# Designing a minibinder against a bacterial MPN domain-containing protein

The target was a bacterial MPN domain-containing protein: MTTRRYRLKLATWTVVREPGAPSPRTLDSPAAVAELARDFLRDHDDDKEHFWAIFLNSQNRYLLHTLVSLGTQSATLVHPREVLGPALREGAASVILVHNHPSGDPSPSREDLRLTRQLADAATLLDLRVHDHIIIGNGTGAWVSLAERGQI

The starting design was a 77-residue minibinder: SDSLRSLLKELAKVVLLGPDESLKSLKNIKKRVKGLDNVSPETAEKFEELVDKFIEKAENGEPPTDEDLRELLKIAQ

Folding the sequences together gives this model.
């Protein structure tokens, strides 16, 4: 049984430690992020979308990650403050967005693209950067990088 | 200008970090709008209207919406 990740959005890092939390490392390619994202998914064997934010320091090293949304239909239910608030509190320099598609098809929806744009625009105002948005297809090993597609 | 951008950044932080000290910060931001020298009257008015909206929401315990953040970003453009 995993811990209650959606409760952690409000008071996250002081309450629960996530088992298997990744050690600090440089996330300098979409493939490296996708591998890390699959580790996140190992604890979530269901039919629902999960949305994570990975916070990086100025050297692109992992600081921490948070589950932003669990069981939502799409990125439409992700509020920018649930990503950017923690980024500001933790002193992150950039953020990587990650979510999964239970269908196995990692193609971004229109809502995925809209949310990504909205977060990137807001981050720029705050002198933060949305480094990428990685979408993982469940069970297929497939993934998409929105940065590689020029869709950030 | 850098001054408008600085106030926009502060406003965005207040909106994103939540309500506990937001009303005091919002009122401070409102007072500083009057000191902006290199901003058109139209832009200053739009910014002040948005700050007033957030003050009213904070007083009523209402959280900002994604559309409110979008309005803020339009001023930043």
């Amino acid at each position: 049984m995993t811990t209650r990740r959606y409760r952690l959005k409000l008071a996250t890092w002081t309450v629960v430690r996530e088992p298997g939390a990744p050690s600090p490392r440089t996330l300098d390619s979409p493939a490296a992020v996708a591998e890390l994202a699959r580790d996140f998914l190992r604890d979530h064997d269901d039919d629902k979308e999960h949305f994570w934010a990975i916070f990086l320091n100025s050297q692109n090293r992992y600081l921490l990650h948070t589950l932003v949304s669990l069981g939502t239909q799409s990125a439409t239910l992700v509020h920018p403050r649930e990503v950017l608030g923690p980024a500001l509190r933790e002193g992150a320099a950039s953020v990587i967005l990650v979510h999964n598609h239970p269908s196995g098809d990692p193609s971004p929806s229109r809502e995925d693209l809209r949310l990504t744009r909205q977060l990137a625009d807001a981050a720029t105002l705050l002198d933060l950067r949305v480094h990428d948005h990685i979408i993982i297809g469940n069970g297929t090993g497939a993934w998409v990088s929105l940065a590689e597609r020029g869709q950030i | 200008s850098d001054s408008l951008r600085s106030l926009l950044k502060e406003l965005a932080k207040v909106v994103l970090l939540g309500p506990d000290e937001s009303l005091k910060s919002l009122k401070n931001i409102k007072k500083r709008v009057k000191g902006l020298d290199n901003v058109s009257p139209e832009t200053a008015e739009k910014f002040e209207e948005l700050v007033d909206k957030f003050i009213e929401k904070a007083e009523n315990g209402e959280p900002p919406t994604d559309e409110d953040l979008r309005e803020l970003l339009k001023i930043a453009q």

Every structure and outcome described here comes from computation, and no affinity was measured.

## Helix 1 and its surroundings

Given V to S at position 15 together with A to L at position 76, the model expected greatly diminished binding. In the starting design, V15 on helix 1 only grazed target R81, and A76 on helix 4 grazed target L125. The variant could not be placed confidently on the target, and neither swap could be blamed alone. The starting design remained the parent, meaning the best design so far.

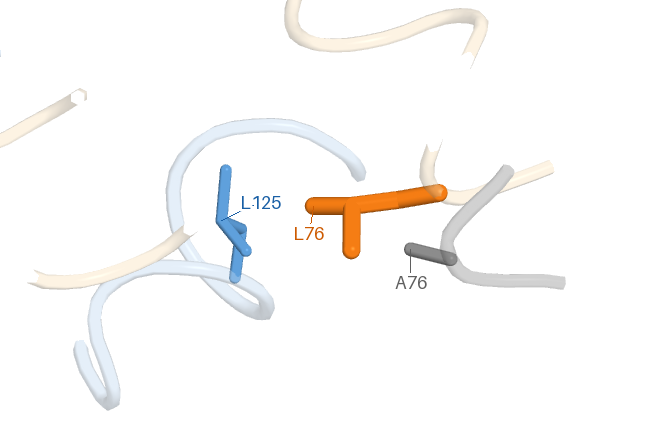
A to L at position 76 beside target L125, with the old side chain gray, the new one orange and the target's residues blue. Dashes in these pictures mark polar contacts in a single prediction; the discussion ignores those that don't recur across predictions.

Swapping L to V at position 16 likely made a tighter binder than the parent. L16, on helix 1, had packed against target R81, L84, L88 and L126. Valine kept these partners and added G85, while binder L69 reached target A122, although binder K13 and P64 lost contacts. The shorter side chain may have let the helices settle closer together. This variant became the parent.

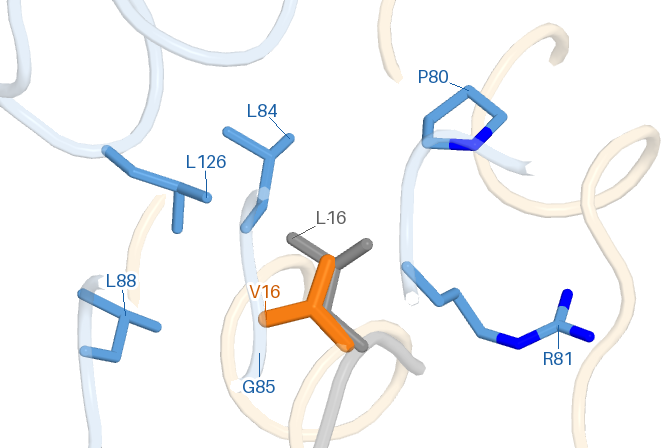
L to V at position 16 among target P80, R81, L84, G85, L88 and L126.

Against the parent, P to S at position 64 likely tied on binding. This loop proline had only brushed target R81. Serine formed a backbone hydrogen bond to it, but with no evident benefit, and P64 stayed.

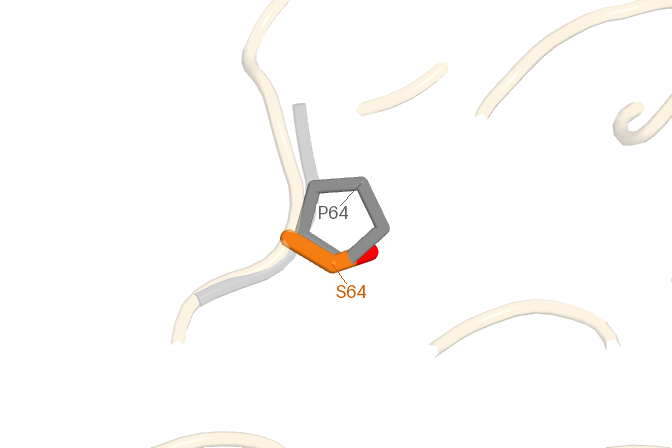
P to S at position 64, with no target residue near enough to draw.

As far as predicted binding went, L to A at position 23 was neutral. Neither side chain made steady contact with the target from this site on helix 2. The parent was unchanged.

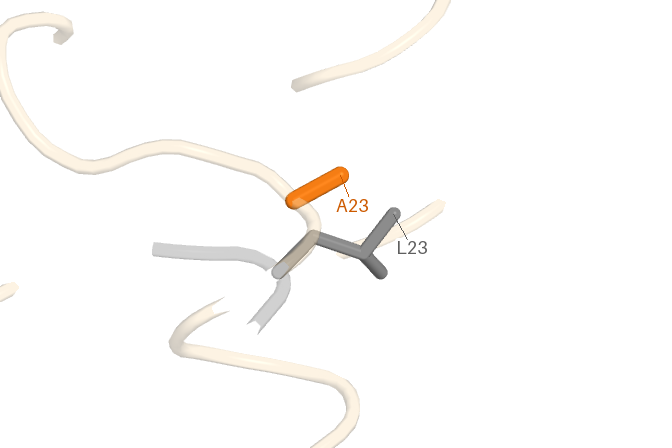
L to A at position 23, with no target residue in drawing range.

Applied to the parent, R to E at position 5 yielded a looser binder in the model. From helix 1, R5 had hydrogen-bonded to the backbone of target T124 and L125, packed on L125 and formed a salt bridge with D127. Glutamate held none of these contacts, and binder K9 and V16 also lost some packing. An acid cannot donate hydrogen bonds as arginine does and would tend to repel D127, which plausibly explained the loss. R5 was kept.

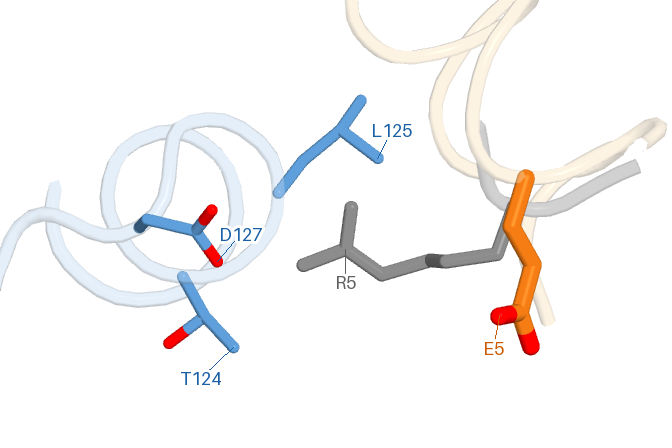
R to E at position 5 beside target T124, L125 and D127.

What K to Y at position 9 produced was essentially unaltered predicted binding. K9, a turn along from R5, had packed on target L126 and D127 and formed a salt bridge with the latter. Tyrosine preserved the packing without the charge, suggesting that this salt bridge was dispensable here. The parent kept K9.

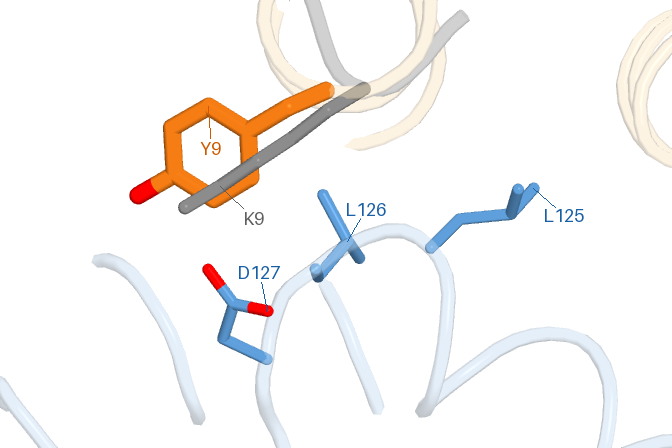
K to Y at position 9 near target L125, L126 and D127.

## Helix 4 and the hydrophobic center

Given L to Q at position 69, the model expected sharply diminished binding. L69, on helix 4, had packed against target P80 and A122, whereas glutamine only skimmed Q118, A122 and L125. Binder R5 and A12 also lost contacts, suggesting a wider shift. A polar amide was probably a poor match for this nonpolar spot, and the swap was dropped.

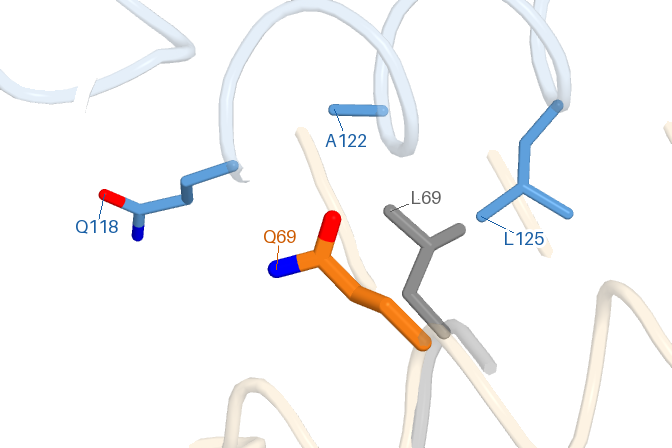
L to Q at position 69 near target Q118, A122 and L125, with the old binder laid onto the new pose.

Swapping L to I at position 69 likely made a looser binder than the parent. Isoleucine packed on target R81 in place of P80 and A122. Since it matches leucine in size and hydrophobicity, the difference probably lay in how its shape fitted the site. L69 stayed.

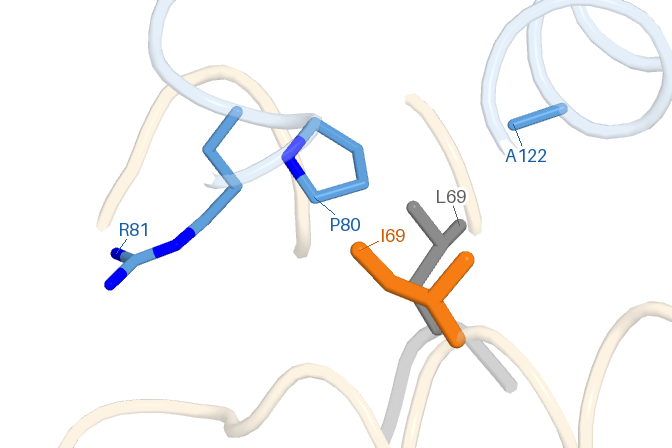
L to I at position 69 beside target P80, R81 and A122.

Against the parent, the combination of A to I at position 12, L to K at position 17 and L to F at position 73 likely lost heavily on binding. On helix 1, I12 kept alanine's contact with target L126 but lost L125, and K17 no longer packed on target R89. On helix 4, F73 gave up target D121, kept A122 and reached P80 and L126. Binder R5 and K9 lost contacts too. The added bulk may have displaced the helices, but no single swap could be held responsible, and none was kept.

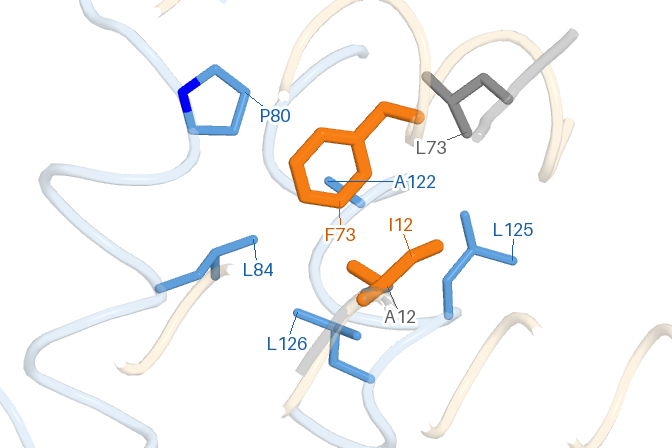
L to F at position 73 and A to I at position 12 among target P80, L84, A122, L125 and L126, with the old binder laid onto the new pose.

As far as predicted binding went, combining A to L at position 12, P to D at position 63 and R to D at position 70 was beneficial. L12 extended alanine's packing on target L125 and L126 to A122. In the loop, P63 had made no steady contact, while D63 formed a salt bridge with target R81. On helix 4, R70 had scarcely met target Q118, while D70 hydrogen-bonded to it. Binder K9 and V16 gave up some packing. Any of the swaps could have contributed, and all three passed into the new parent.

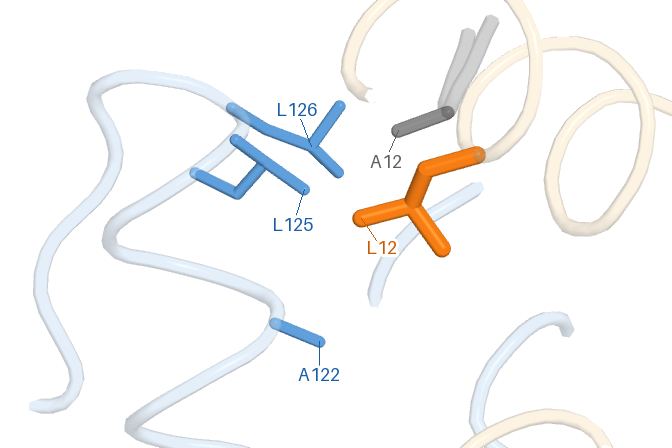
A to L at position 12 against target A122, L125 and L126.

## The polar rim

Applied to this parent, K to W at position 9 yielded a much looser binder in the model. Tryptophan still packed on target L126 but lost lysine's salt bridge with D127. Tyrosine had lost that bridge harmlessly in an earlier parent, so charge alone was an unlikely explanation. The larger ring may have fitted poorly near the new L12, though the contacts did not establish this. K9 stayed.

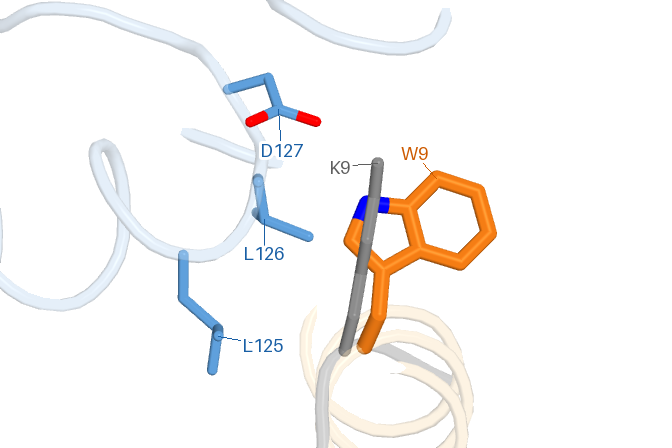
K to W at position 9 beside target L125, L126 and D127.

What D to S at position 66 produced was tighter predicted binding. D66, on helix 4, had hydrogen-bonded to target Q118 through the backbone. Serine kept that link and added side-chain hydrogen bonding to Q118, while binder D63 gained packing on target R81. A small hydroxyl seemed to suit the neutral amide of Q118 better than a carboxylate did. This variant became the parent.

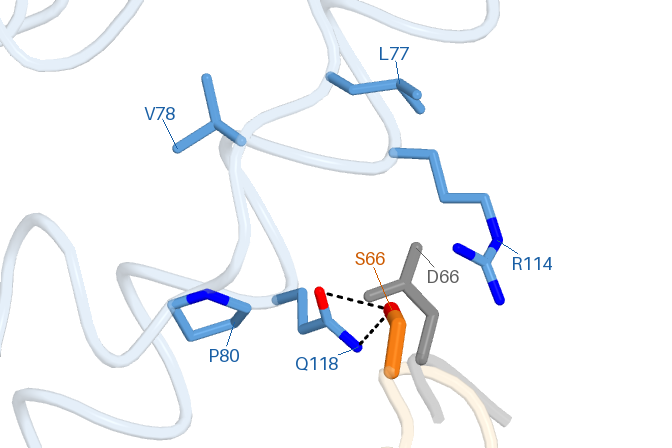
D to S at position 66 among target L77, V78, P80, R114 and Q118.

Given E to D at position 67, the model expected roughly unaltered binding. E67, on helix 4, had no steady partner on the target, while aspartate formed a salt bridge with target R114. Exposed charge pairs often gain little because water competes for both partners, which may have applied here. E67 was retained.

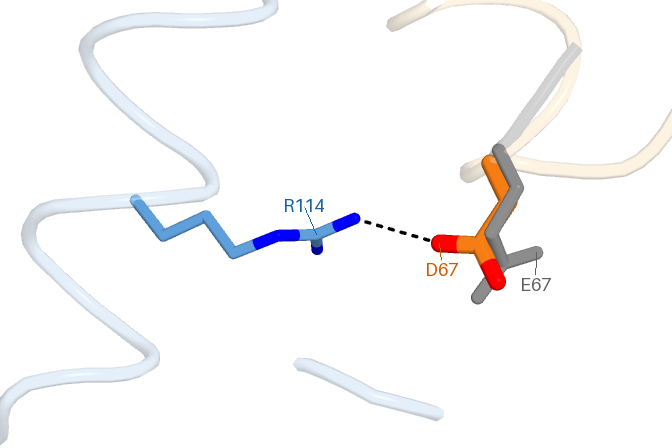
E to D at position 67 beside target R114.

## Around target P80, L84 and A122

Swapping V to K at position 16 likely made a far looser binder than the parent. V16 had packed on target R81 and L84, and with lysine there was no reliable model of the complex. A long, positive side chain was presumably hard to bury against these leucine-rich surroundings and beside R81. V16 stayed.

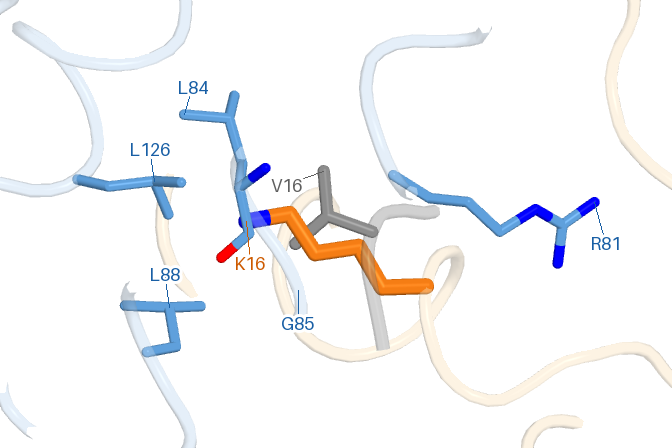
V to K at position 16 near target R81, L84, G85, L88 and L126, with the variant laid onto the earlier design's pose.

Against the parent, K to R at position 31 together with L to V at position 69 likely won on binding. Position 31, on helix 2, made no steady target contact with either residue. V69 kept leucine's packing on target P80 but released Q118, while binder K9 gained target L125 and V16 regained G85. Valine is branched like the unhelpful isoleucine but smaller, so it may have allowed a closer fit. However, the parent had changed since isoleucine was tried, and an effect of R31 could not be excluded. Both swaps were carried forward.

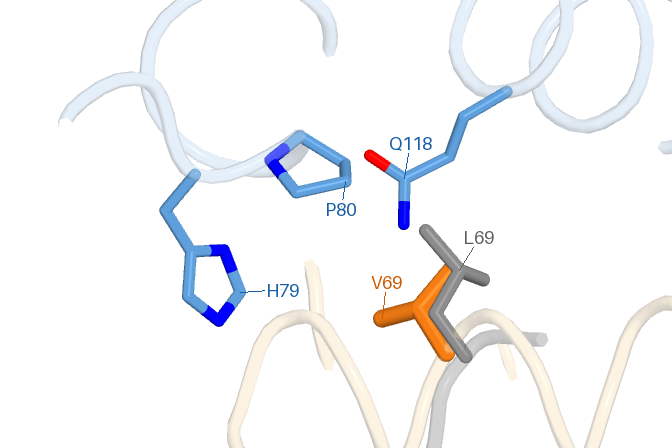
L to V at position 69 beside target H79, P80 and Q118.

As far as predicted binding went, L to I at position 12 with L to F at position 73 was strongly detrimental. L12 had packed on target A122, L125 and L126, and L73 on Q118, D121 and A122. No dependable pose emerged for the variant. This pair had also appeared in an earlier variant that fared badly, suggesting a poor fit around A122, but the two swaps were never separated. Both leucines stayed.

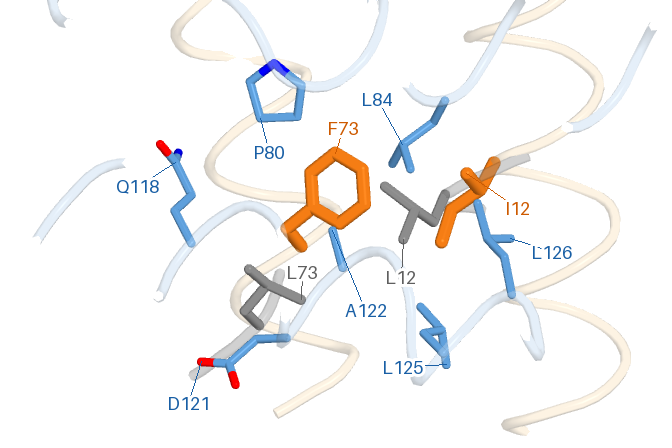
L to F at position 73 and L to I at position 12 among target P80, L84, Q118, D121, A122, L125 and L126.

Applied to the parent, V to E at position 16 with V to A at position 69 yielded a much looser binder in the model. V16 had packed on target R81, L84 and G85, and V69 on P80, but the variant could not be positioned with confidence. Burying a charge at position 16 was a plausible cause, as with lysine, though alanine may also have been too small to reach P80. Neither swap was kept.

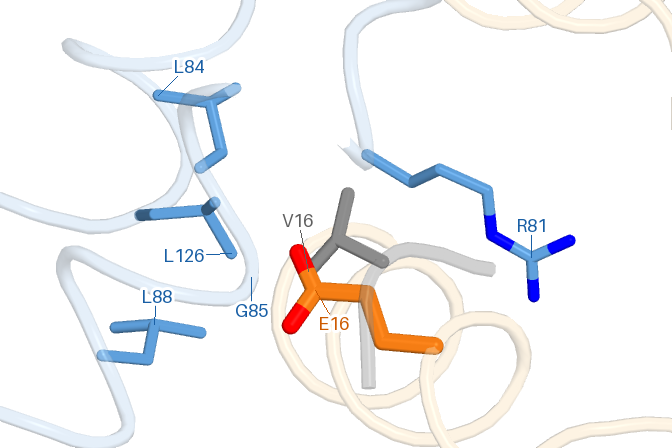
V to E at position 16 near target R81, L84, G85, L88 and L126, with the variant laid onto the earlier design's pose.

## The whole interface

The best design overall was the parent that acquired R31 and V69: SDSLRSLLKELLKVVVLGPDESLKSLKNIKRRVKGLDNVSPETAEKFEELVDKFIEKAENGEDPTSEDVDELLKIAQ

It also carried L12, V16, D63, S66 and D70. Its modelled interface was confident, and it was predicted to bind far better than the starting design.

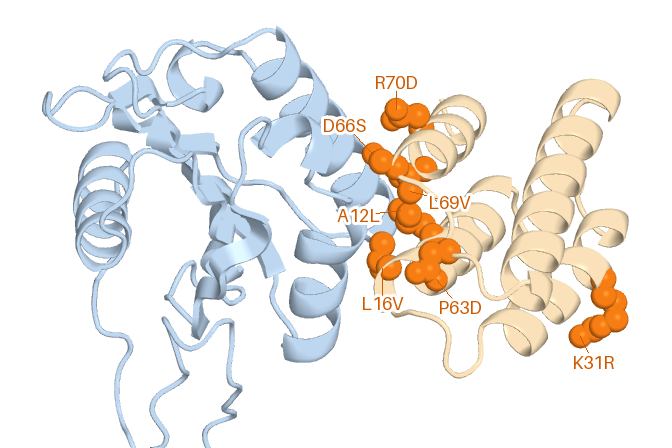
The final complex, with the target pale blue, the binder pale orange and the side chains that differ from the start as orange spheres.

The predictions favored an aliphatic center built from binder helices 1 and 4. Valine at position 16 lay against target R81, L84 and G85, and valine at 69 against P80. Leucines at 12 and 73 flanked target A122, with L12 also covering L125 and L126. Binder L8 and L17 extended this packing to target L125 and L88, respectively.

Around that center, the predictions favored arginine at position 5 for the target's T124 backbone and D127, and a small hydroxyl at 66 for target Q118. Lysine served at position 9, where tyrosine was tolerated in an earlier parent. Aspartates at 63 and 70 paired with target R81 and Q118, though their separate value remained unknown. Single swaps at 23, 64 and 67 made little difference.

The predictions argued against charge at position 16, glutamine or isoleucine at 69, glutamate at 5 and tryptophan at 9. They also disfavored the pairing of I12 with F73, and that of S15 with L76.